# A nanobody against EthD, one step at a time

The site on the EthD protein of *Caballeronia cordobensis* posed a mixed chemical problem. Its helices carried greasy and aromatic side chains, while the neighboring strands offered backbone groups and charges of both signs. A binder had to cover the former without leaving the latter stripped of water and unpaired.

Target sequence: MKATYVKRIGLLRRKAGMSDQEFLDHWLNVHAELGRKLPKLRRYAVNFVDRTRFPQFGWDGFSELWFDSEEDLIASYGSAEANELMADVPNFTTEIAPLVALEFPVVGI

Starting nanobody: QVQLVESGGGLVQAEGSLRLSCLVSGDIPGFDSIGWYRQAPGKQREFVARILIGGEIKYADSVRGRFTISKDNSKKTLYLQMGSLQPEDTAVYYCRLNALFEYWGQGTQVTVSS

All structures and binding effects described here were computed, and none was measured. Residues are numbered sequentially along each chain, without an antibody numbering scheme. Every edit was in the nanobody, and each step was compared with the parent sequence, the best design up to that point.

## Trp99 and Phe100

With tryptophan in place of Ala99 and phenylalanine in place of Leu100, the nanobody was predicted to bind much more weakly. In CDR3, Ala99 had grazed the target's Arg8 and Pro98, while Leu100 lay against its helical Leu73, Ile74 and Tyr77. No reliable pose emerged, perhaps because the rings crowded the loop, and the parent sequence stayed.

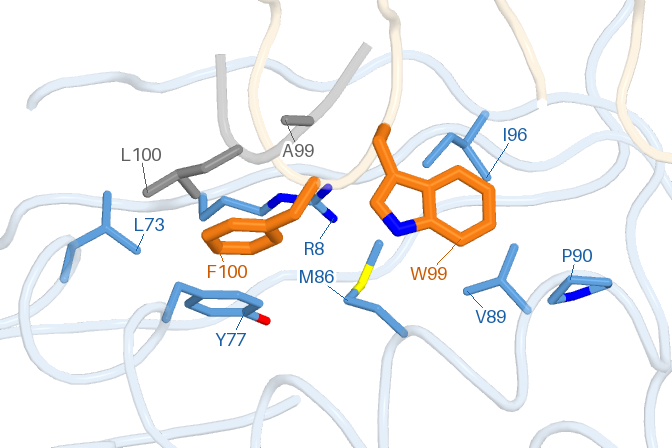
Trp99 and Phe100 near the target's Arg8, Leu73 and Tyr77, with old side chains gray, new ones orange and target residues blue. The close-ups each come from a single predicted structure, whose polar contacts are dashed; the text follows the consensus of the predictions, so the two can differ.

## Gln33 and Lys50

Glutamine in place of Ser33 and lysine in place of Arg50 gave a design predicted to bind more tightly. In CDR1, serine had made no lasting contact, whereas the longer glutamine reached the target's Glu95 and Ile96 and hydrogen-bonded to the Ile96 backbone. In CDR2, lysine kept arginine's salt bridge to the target's Glu95, but lost its hydrogen bond to the Thr94 backbone and sat near the like-charged Arg13.

The nanobody's Ile53 gained a backbone-to-backbone hydrogen bond with the target's Thr94, while Gly30 and Asn98 lost their hydrogen bonds to the target. Neither edit could be credited alone, and both entered the parent sequence.

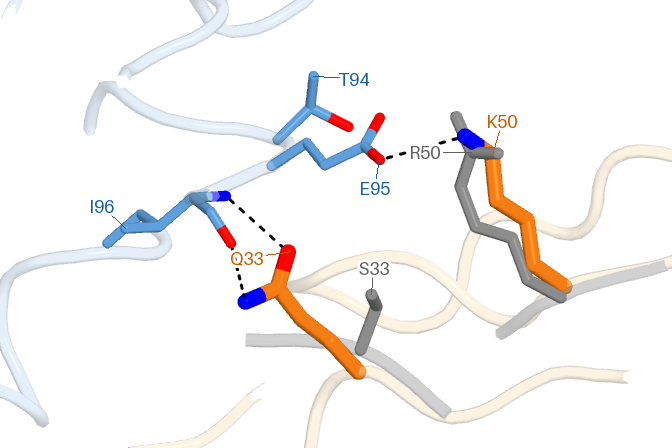
Gln33 and Lys50 beside the target's Thr94, Glu95 and Ile96, with the old binder laid onto the new pose.

## Ile98 and Tyr101

Isoleucine in place of Asn98, with tyrosine in place of Phe101, left predicted binding about the same. Like asparagine, isoleucine rested on the target's Pro98. Tyrosine kept the ring's contacts with the target's Ile74 and Val100 and hydrogen-bonded to Glu70, a bond that may only have replaced one with water. Neither CDR3 edit was kept.

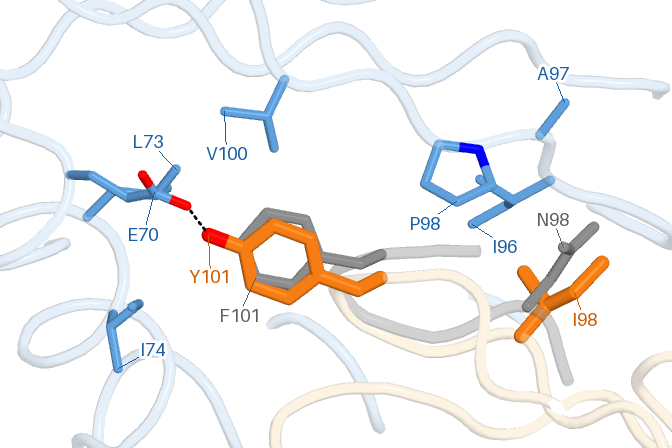
Ile98 and Tyr101 near the target's Glu70, Ile74, Pro98 and Val100.

## Val52

Valine in place of Leu52 made no appreciable difference to predicted binding. Both side chains touched the target's Glu95, so this CDR2 position apparently did not need leucine's extra length. The parent sequence stood.

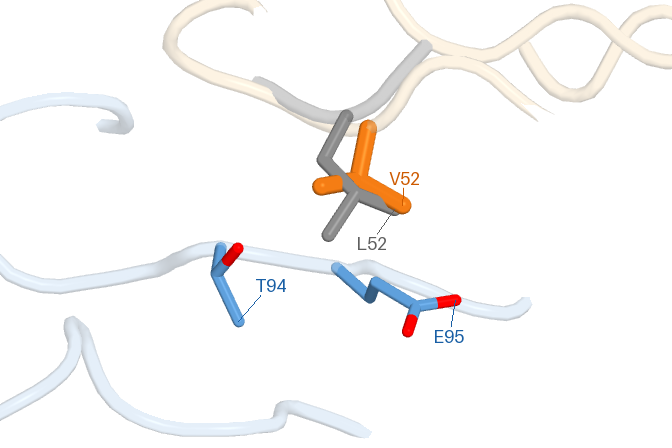
Val52 beside the target's Thr94 and Glu95.

## Asn33 and Val101

A variant with asparagine in place of Gln33 and valine in place of Phe101 was predicted to bind far more weakly and was dropped. It had no dependable pose. Shortening both side chains plausibly cost glutamine's reach to the target's Ile96 backbone and the ring's coverage of Glu70, Ile74 and Val100.

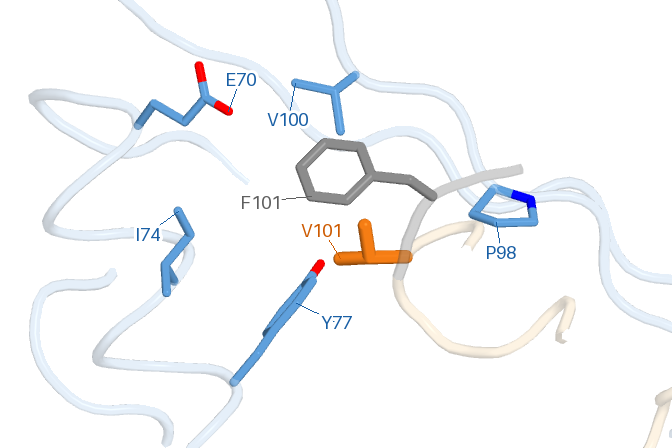
The Val101 edit near the target's Glu70, Ile74 and Val100.

## Asp98

With aspartate in place of Asn98, predicted binding was essentially unchanged, and asparagine stayed. The similarly shaped acid still lay on the target's Pro98. Elsewhere, the nanobody's Glu56 gained a hydrogen bond to the target's Thr94, while its Lys58 approached the like-charged Arg13.

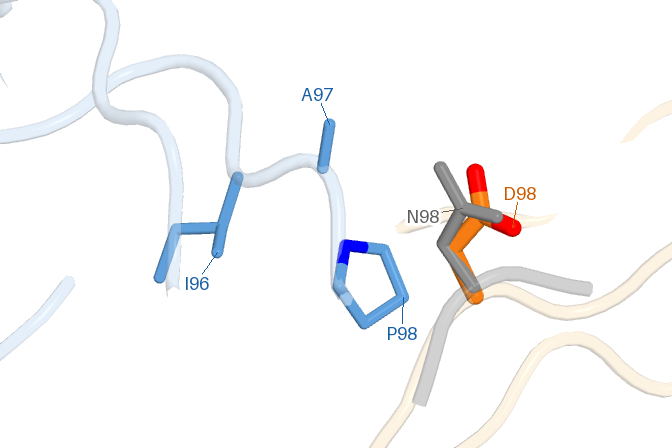
Asp98 beside the target's Ile96, Ala97 and Pro98.

## Phe52 and Gly98

Phenylalanine in place of Leu52 and glycine in place of Asn98 were together predicted to make the nanobody bind more weakly. The ring found only leucine's old partner, the target's Glu95, from which Gln33 withdrew, and glycine gave up the contact with the target's Pro98. Added bulk, lost contact or a floppier CDR3 could each have contributed. Both edits were discarded.

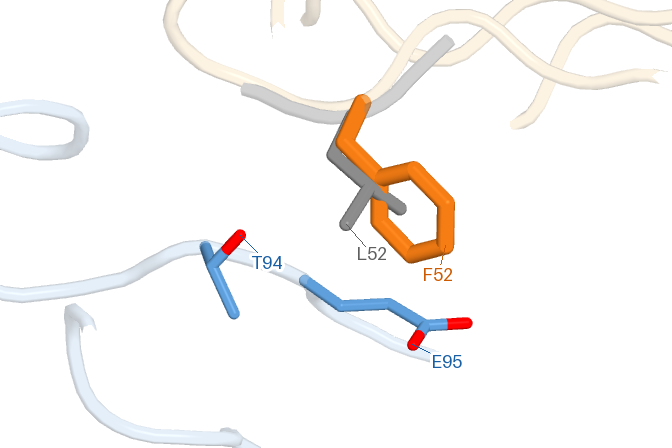
The Phe52 edit beside the target's Thr94 and Glu95.

## Thr53 and Ala56

The design with threonine in place of Ile53 and alanine in place of Glu56 was predicted to bind much more weakly and was set aside. Ile53 had bridged the target's helical Val89 and Pro90 and its stretch from Thr93 to Ile96. Smaller, more polar threonine kept only the helix contacts and lost the backbone bond to Thr94, and Gln33's packing loosened too. Glu56 had merely brushed the target's Thr94, so position 53 seemed the likelier cause.

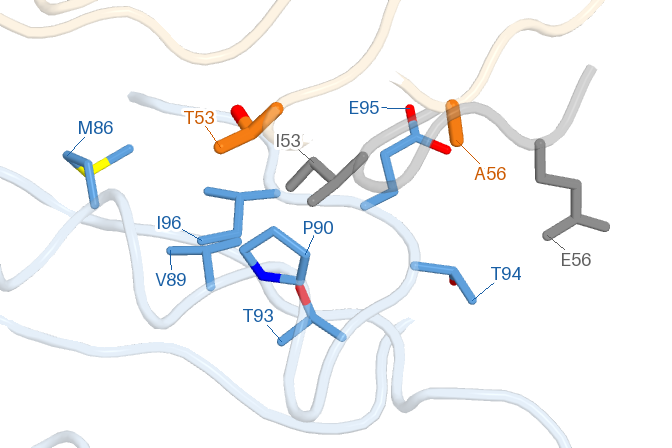
Thr53 and Ala56 near the target's Val89, Pro90 and Thr94.

## Val33 and His56

Valine in place of Gln33, with histidine in place of Glu56, was also predicted to bind far more weakly. Valine touched the target's Glu95, but it lost Ile96 and had no polar group to offer that backbone. Histidine found no steady partner. New contacts from the nanobody's Phe31 to the target's Met86 and Ile96 evidently did not compensate, and the parent sequence remained.

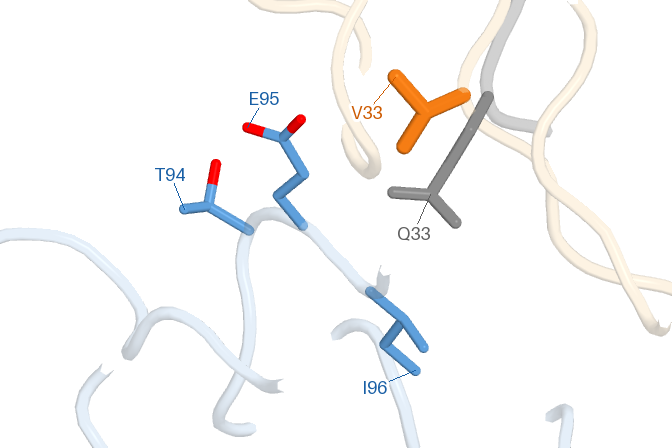
The Val33 edit beside the target's Thr94, Glu95 and Ile96.

## Trp101

With tryptophan in place of Phe101, the nanobody was predicted to bind more weakly. The larger ring met the same target residues, Glu70, Ile74 and Val100, but Gln33 lost its hydrogen bond and its packing against the strand. Some contacts of the starting design returned, suggesting that the bulk had nudged the nanobody off its newer seating. Phenylalanine was retained.

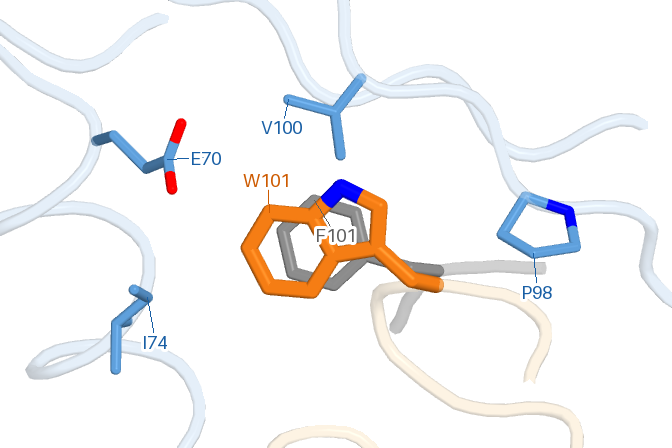
Trp101 near the target's Glu70, Ile74 and Val100.

## Asn33 and Leu53

Asparagine in place of Gln33 and leucine in place of Ile53 produced a variant predicted to bind much more weakly, which went no further. Asparagine only skimmed the target's Glu95 and Ile96, without the hydrogen bond. Leucine, like threonine before it, held only the target's Val89 and Pro90. Since leucine is as greasy as isoleucine, shape probably mattered here, though the paired edit prevented a clean verdict.

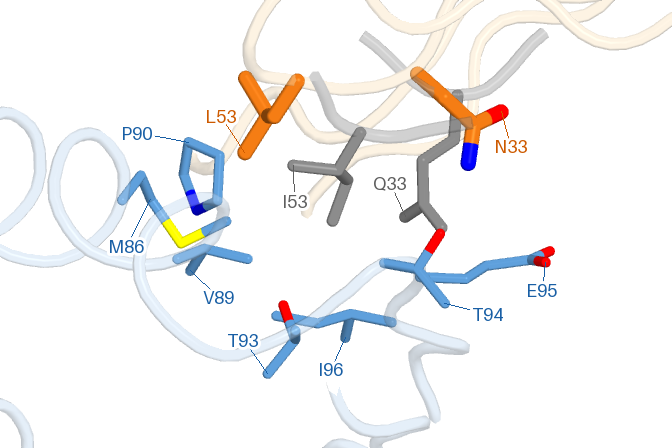
Asn33 and Leu53 near the target's Val89, Pro90, Glu95 and Ile96.

## Lys53 and His98

With lysine in place of Ile53 and histidine in place of Asn98, the design was predicted to bind far more weakly and was rejected. No credible pose was found. Histidine's effect beside the target's Pro98 was unknown, but a charge in isoleucine's snug position against Val89, Pro90 and Ile96 would probably have been costly to bury.

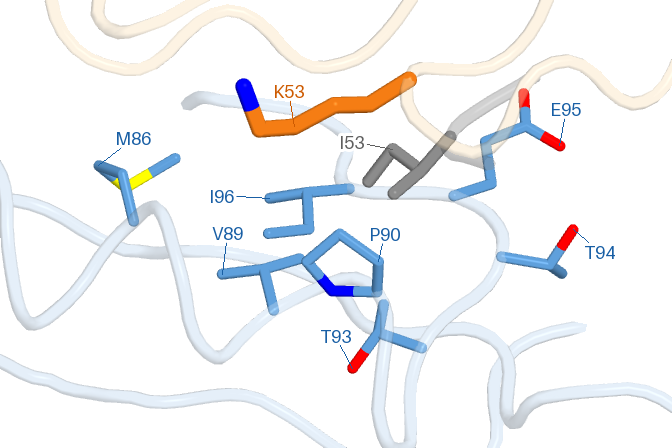
The Lys53 edit near the target's Val89, Pro90 and Ile96, laid onto the parent's pose.

## Leu29

Leucine in place of Pro29 was predicted to make the nanobody bind more tightly. Proline had only grazed the target's Tyr77, whereas leucine reached from CDR1 onto both Ile74 and Tyr77. The nearby Phe31 also settled against the target's Met86, Val89 and Pro90, although Gln33 let go of Glu95. Better hydrophobic coverage, perhaps helped by a backbone freed from proline's ring, was the likely explanation. Leu29 joined the parent sequence.

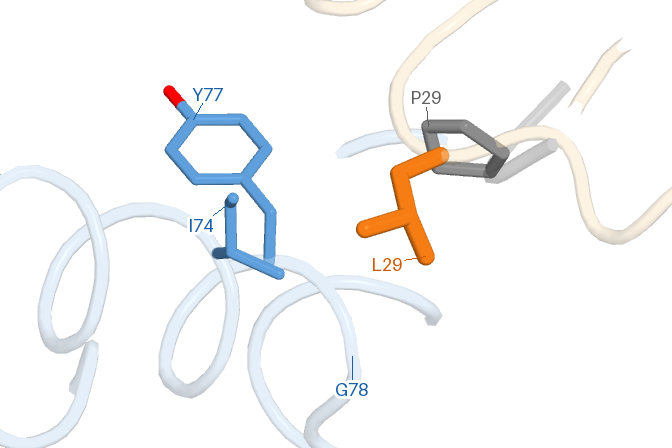
Leu29 beside the target's Ile74, Tyr77 and Gly78.

## Val99 and Arg100

The variant with valine in place of Ala99 and arginine in place of Leu100 was predicted to bind more weakly. The pose shifted, and both new residues hydrogen-bonded through their backbones to the target's Arg8. Valine reached the target's Ile96, while arginine left Leu73 and bonded to Asn83 and the Tyr77 backbone. However, Leu29 came off the target's Ile74 and Tyr77, and Phe31 off Met86. The polar bonds apparently did not repay that lost packing, and neither edit survived.

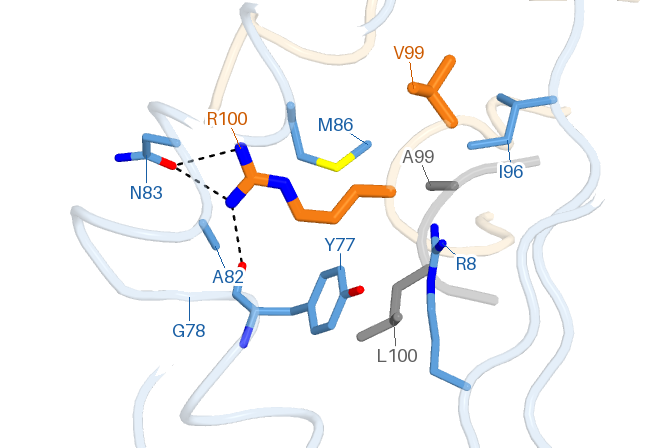
Val99 and Arg100 near the target's Arg8, Tyr77, Asn83 and Ile96.

## Trp50 and Phe52

Tryptophan in place of Lys50, with phenylalanine in place of Leu52, was likewise predicted to bind more weakly and was not kept. Both rings met the target's Glu95, tryptophan only lightly, but neither could replace lysine's salt bridge, which probably mattered. Leu29 also lost the target's Ile74, and Phe31 its Pro90.

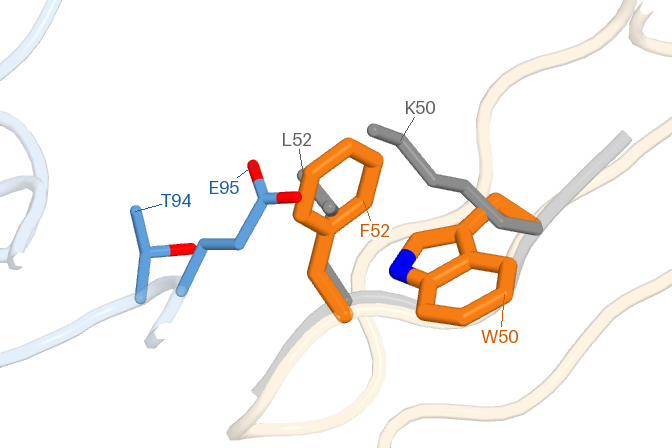
Trp50 and Phe52 beside the target's Thr94 and Glu95.

## Ile98 and Ile101

With isoleucine in place of both Asn98 and Phe101, the nanobody was predicted to bind much more weakly. Ile98 added a contact with the target's Ile96, but Ile101 abandoned Glu70, Ile74 and Val100 for Tyr77. The pose moved, pulling Leu29 off the helix. Because Ile98 had been tolerated alongside Tyr101, the missing ring was the stronger suspect. The parent sequence was unchanged.

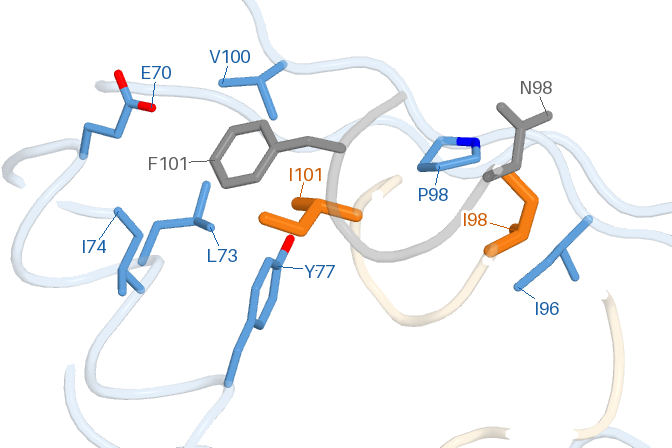
Ile98 and Ile101 near the target's Ile74, Tyr77, Pro98 and Val100.

## Lys53 and Arg100

Lysine in place of Ile53 and arginine in place of Leu100 gave a design predicted to bind far more weakly, with no trustworthy pose. The edits put charges where hydrocarbon had met the target's Val89 and Pro90 on one side and Leu73 and Tyr77 on the other, presumably undermining both patches. Both were dropped.

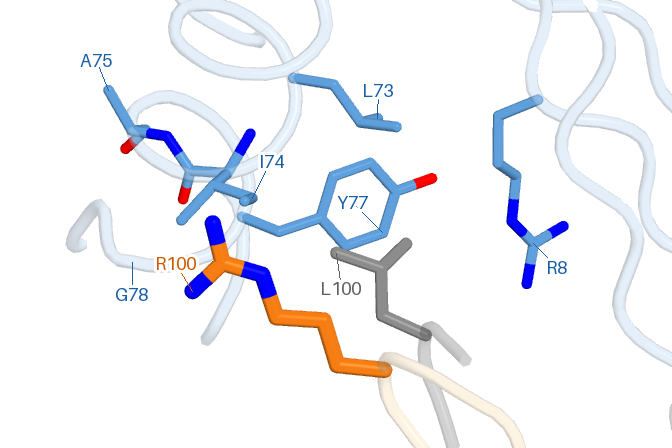
The Arg100 edit near the target's Arg8, Leu73 and Tyr77, laid onto the parent's pose.

## Glu58 and Gln102

With glutamate in place of Lys58 and glutamine in place of Glu102, the nanobody was predicted to bind more tightly. Neither old residue had held a steady contact. From CDR2, Glu58 formed a salt bridge with the target's Arg13, despite lying near its like-charged Glu95. In CDR3, Gln102 just brushed the target's Pro98, and Leu100 gained a contact with Arg8. The salt bridge was the most evident explanation, though it was not tested alone. Both edits were kept.

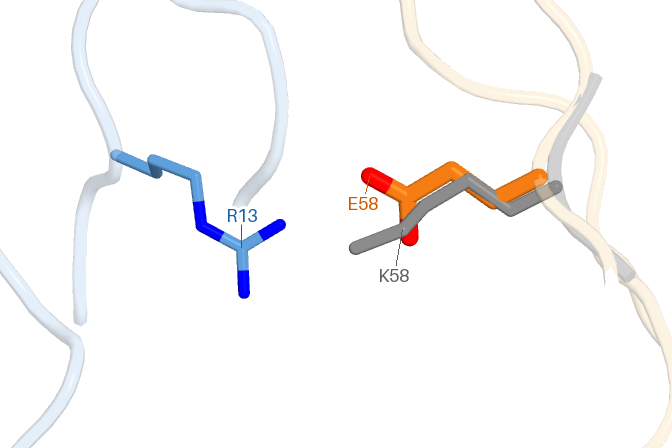
The Glu58 edit beside the target's Arg13.

## The resulting nanobody

That step gave the best design of the run, carrying Leu29, Gln33, Lys50, Glu58 and Gln102. It was predicted to bind much more tightly than the starting nanobody, with a confidently modelled interface.

Final sequence: QVQLVESGGGLVQAEGSLRLSCLVSGDILGFDQIGWYRQAPGKQREFVAKILIGGEIEYADSVRGRFTISKDNSKKTLYLQMGSLQPEDTAVYYCRLNALFQYWGQGTQVTVSS

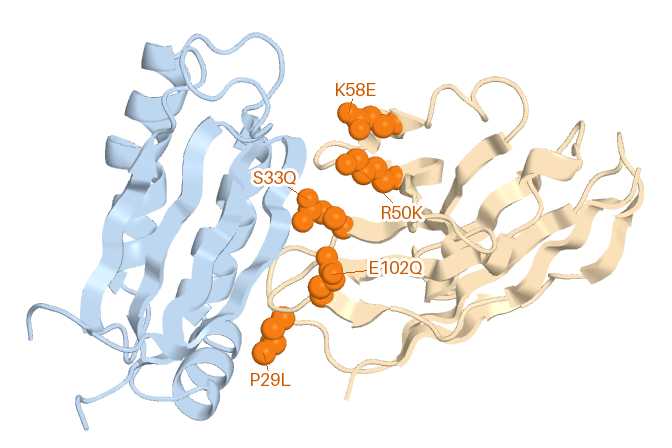
The whole final complex, with the target pale blue, the nanobody pale orange and side chains that differ from the start as orange spheres.

## What this target wanted from a binder

On the helices, the predictions favored well-fitted hydrophobic side chains: Leu29 and Leu100 around the target's Ile74 and Tyr77, and Phe31 against its Met86, Val89 and Pro90. Position 101 suited a six-membered aromatic ring over the target's Ile74 and Val100, and position 53 suited isoleucine, spanning helix and strand.

On the strands, they favored polar groups with the right reach and charge: Gln33 for the target's Ile96 backbone, a positive residue at 50 for its Glu95, and an acid at 58 for its Arg13. Positions 52 and 98 tolerated modest changes.

The predictions went against designs with shorter side chains at 33, replacements for Ile53, arginine at 100, aliphatic residues or tryptophan at 101, and added rings at 50, 52, 99 or 100. Most of those edits came in pairs, so their individual costs remained inferences.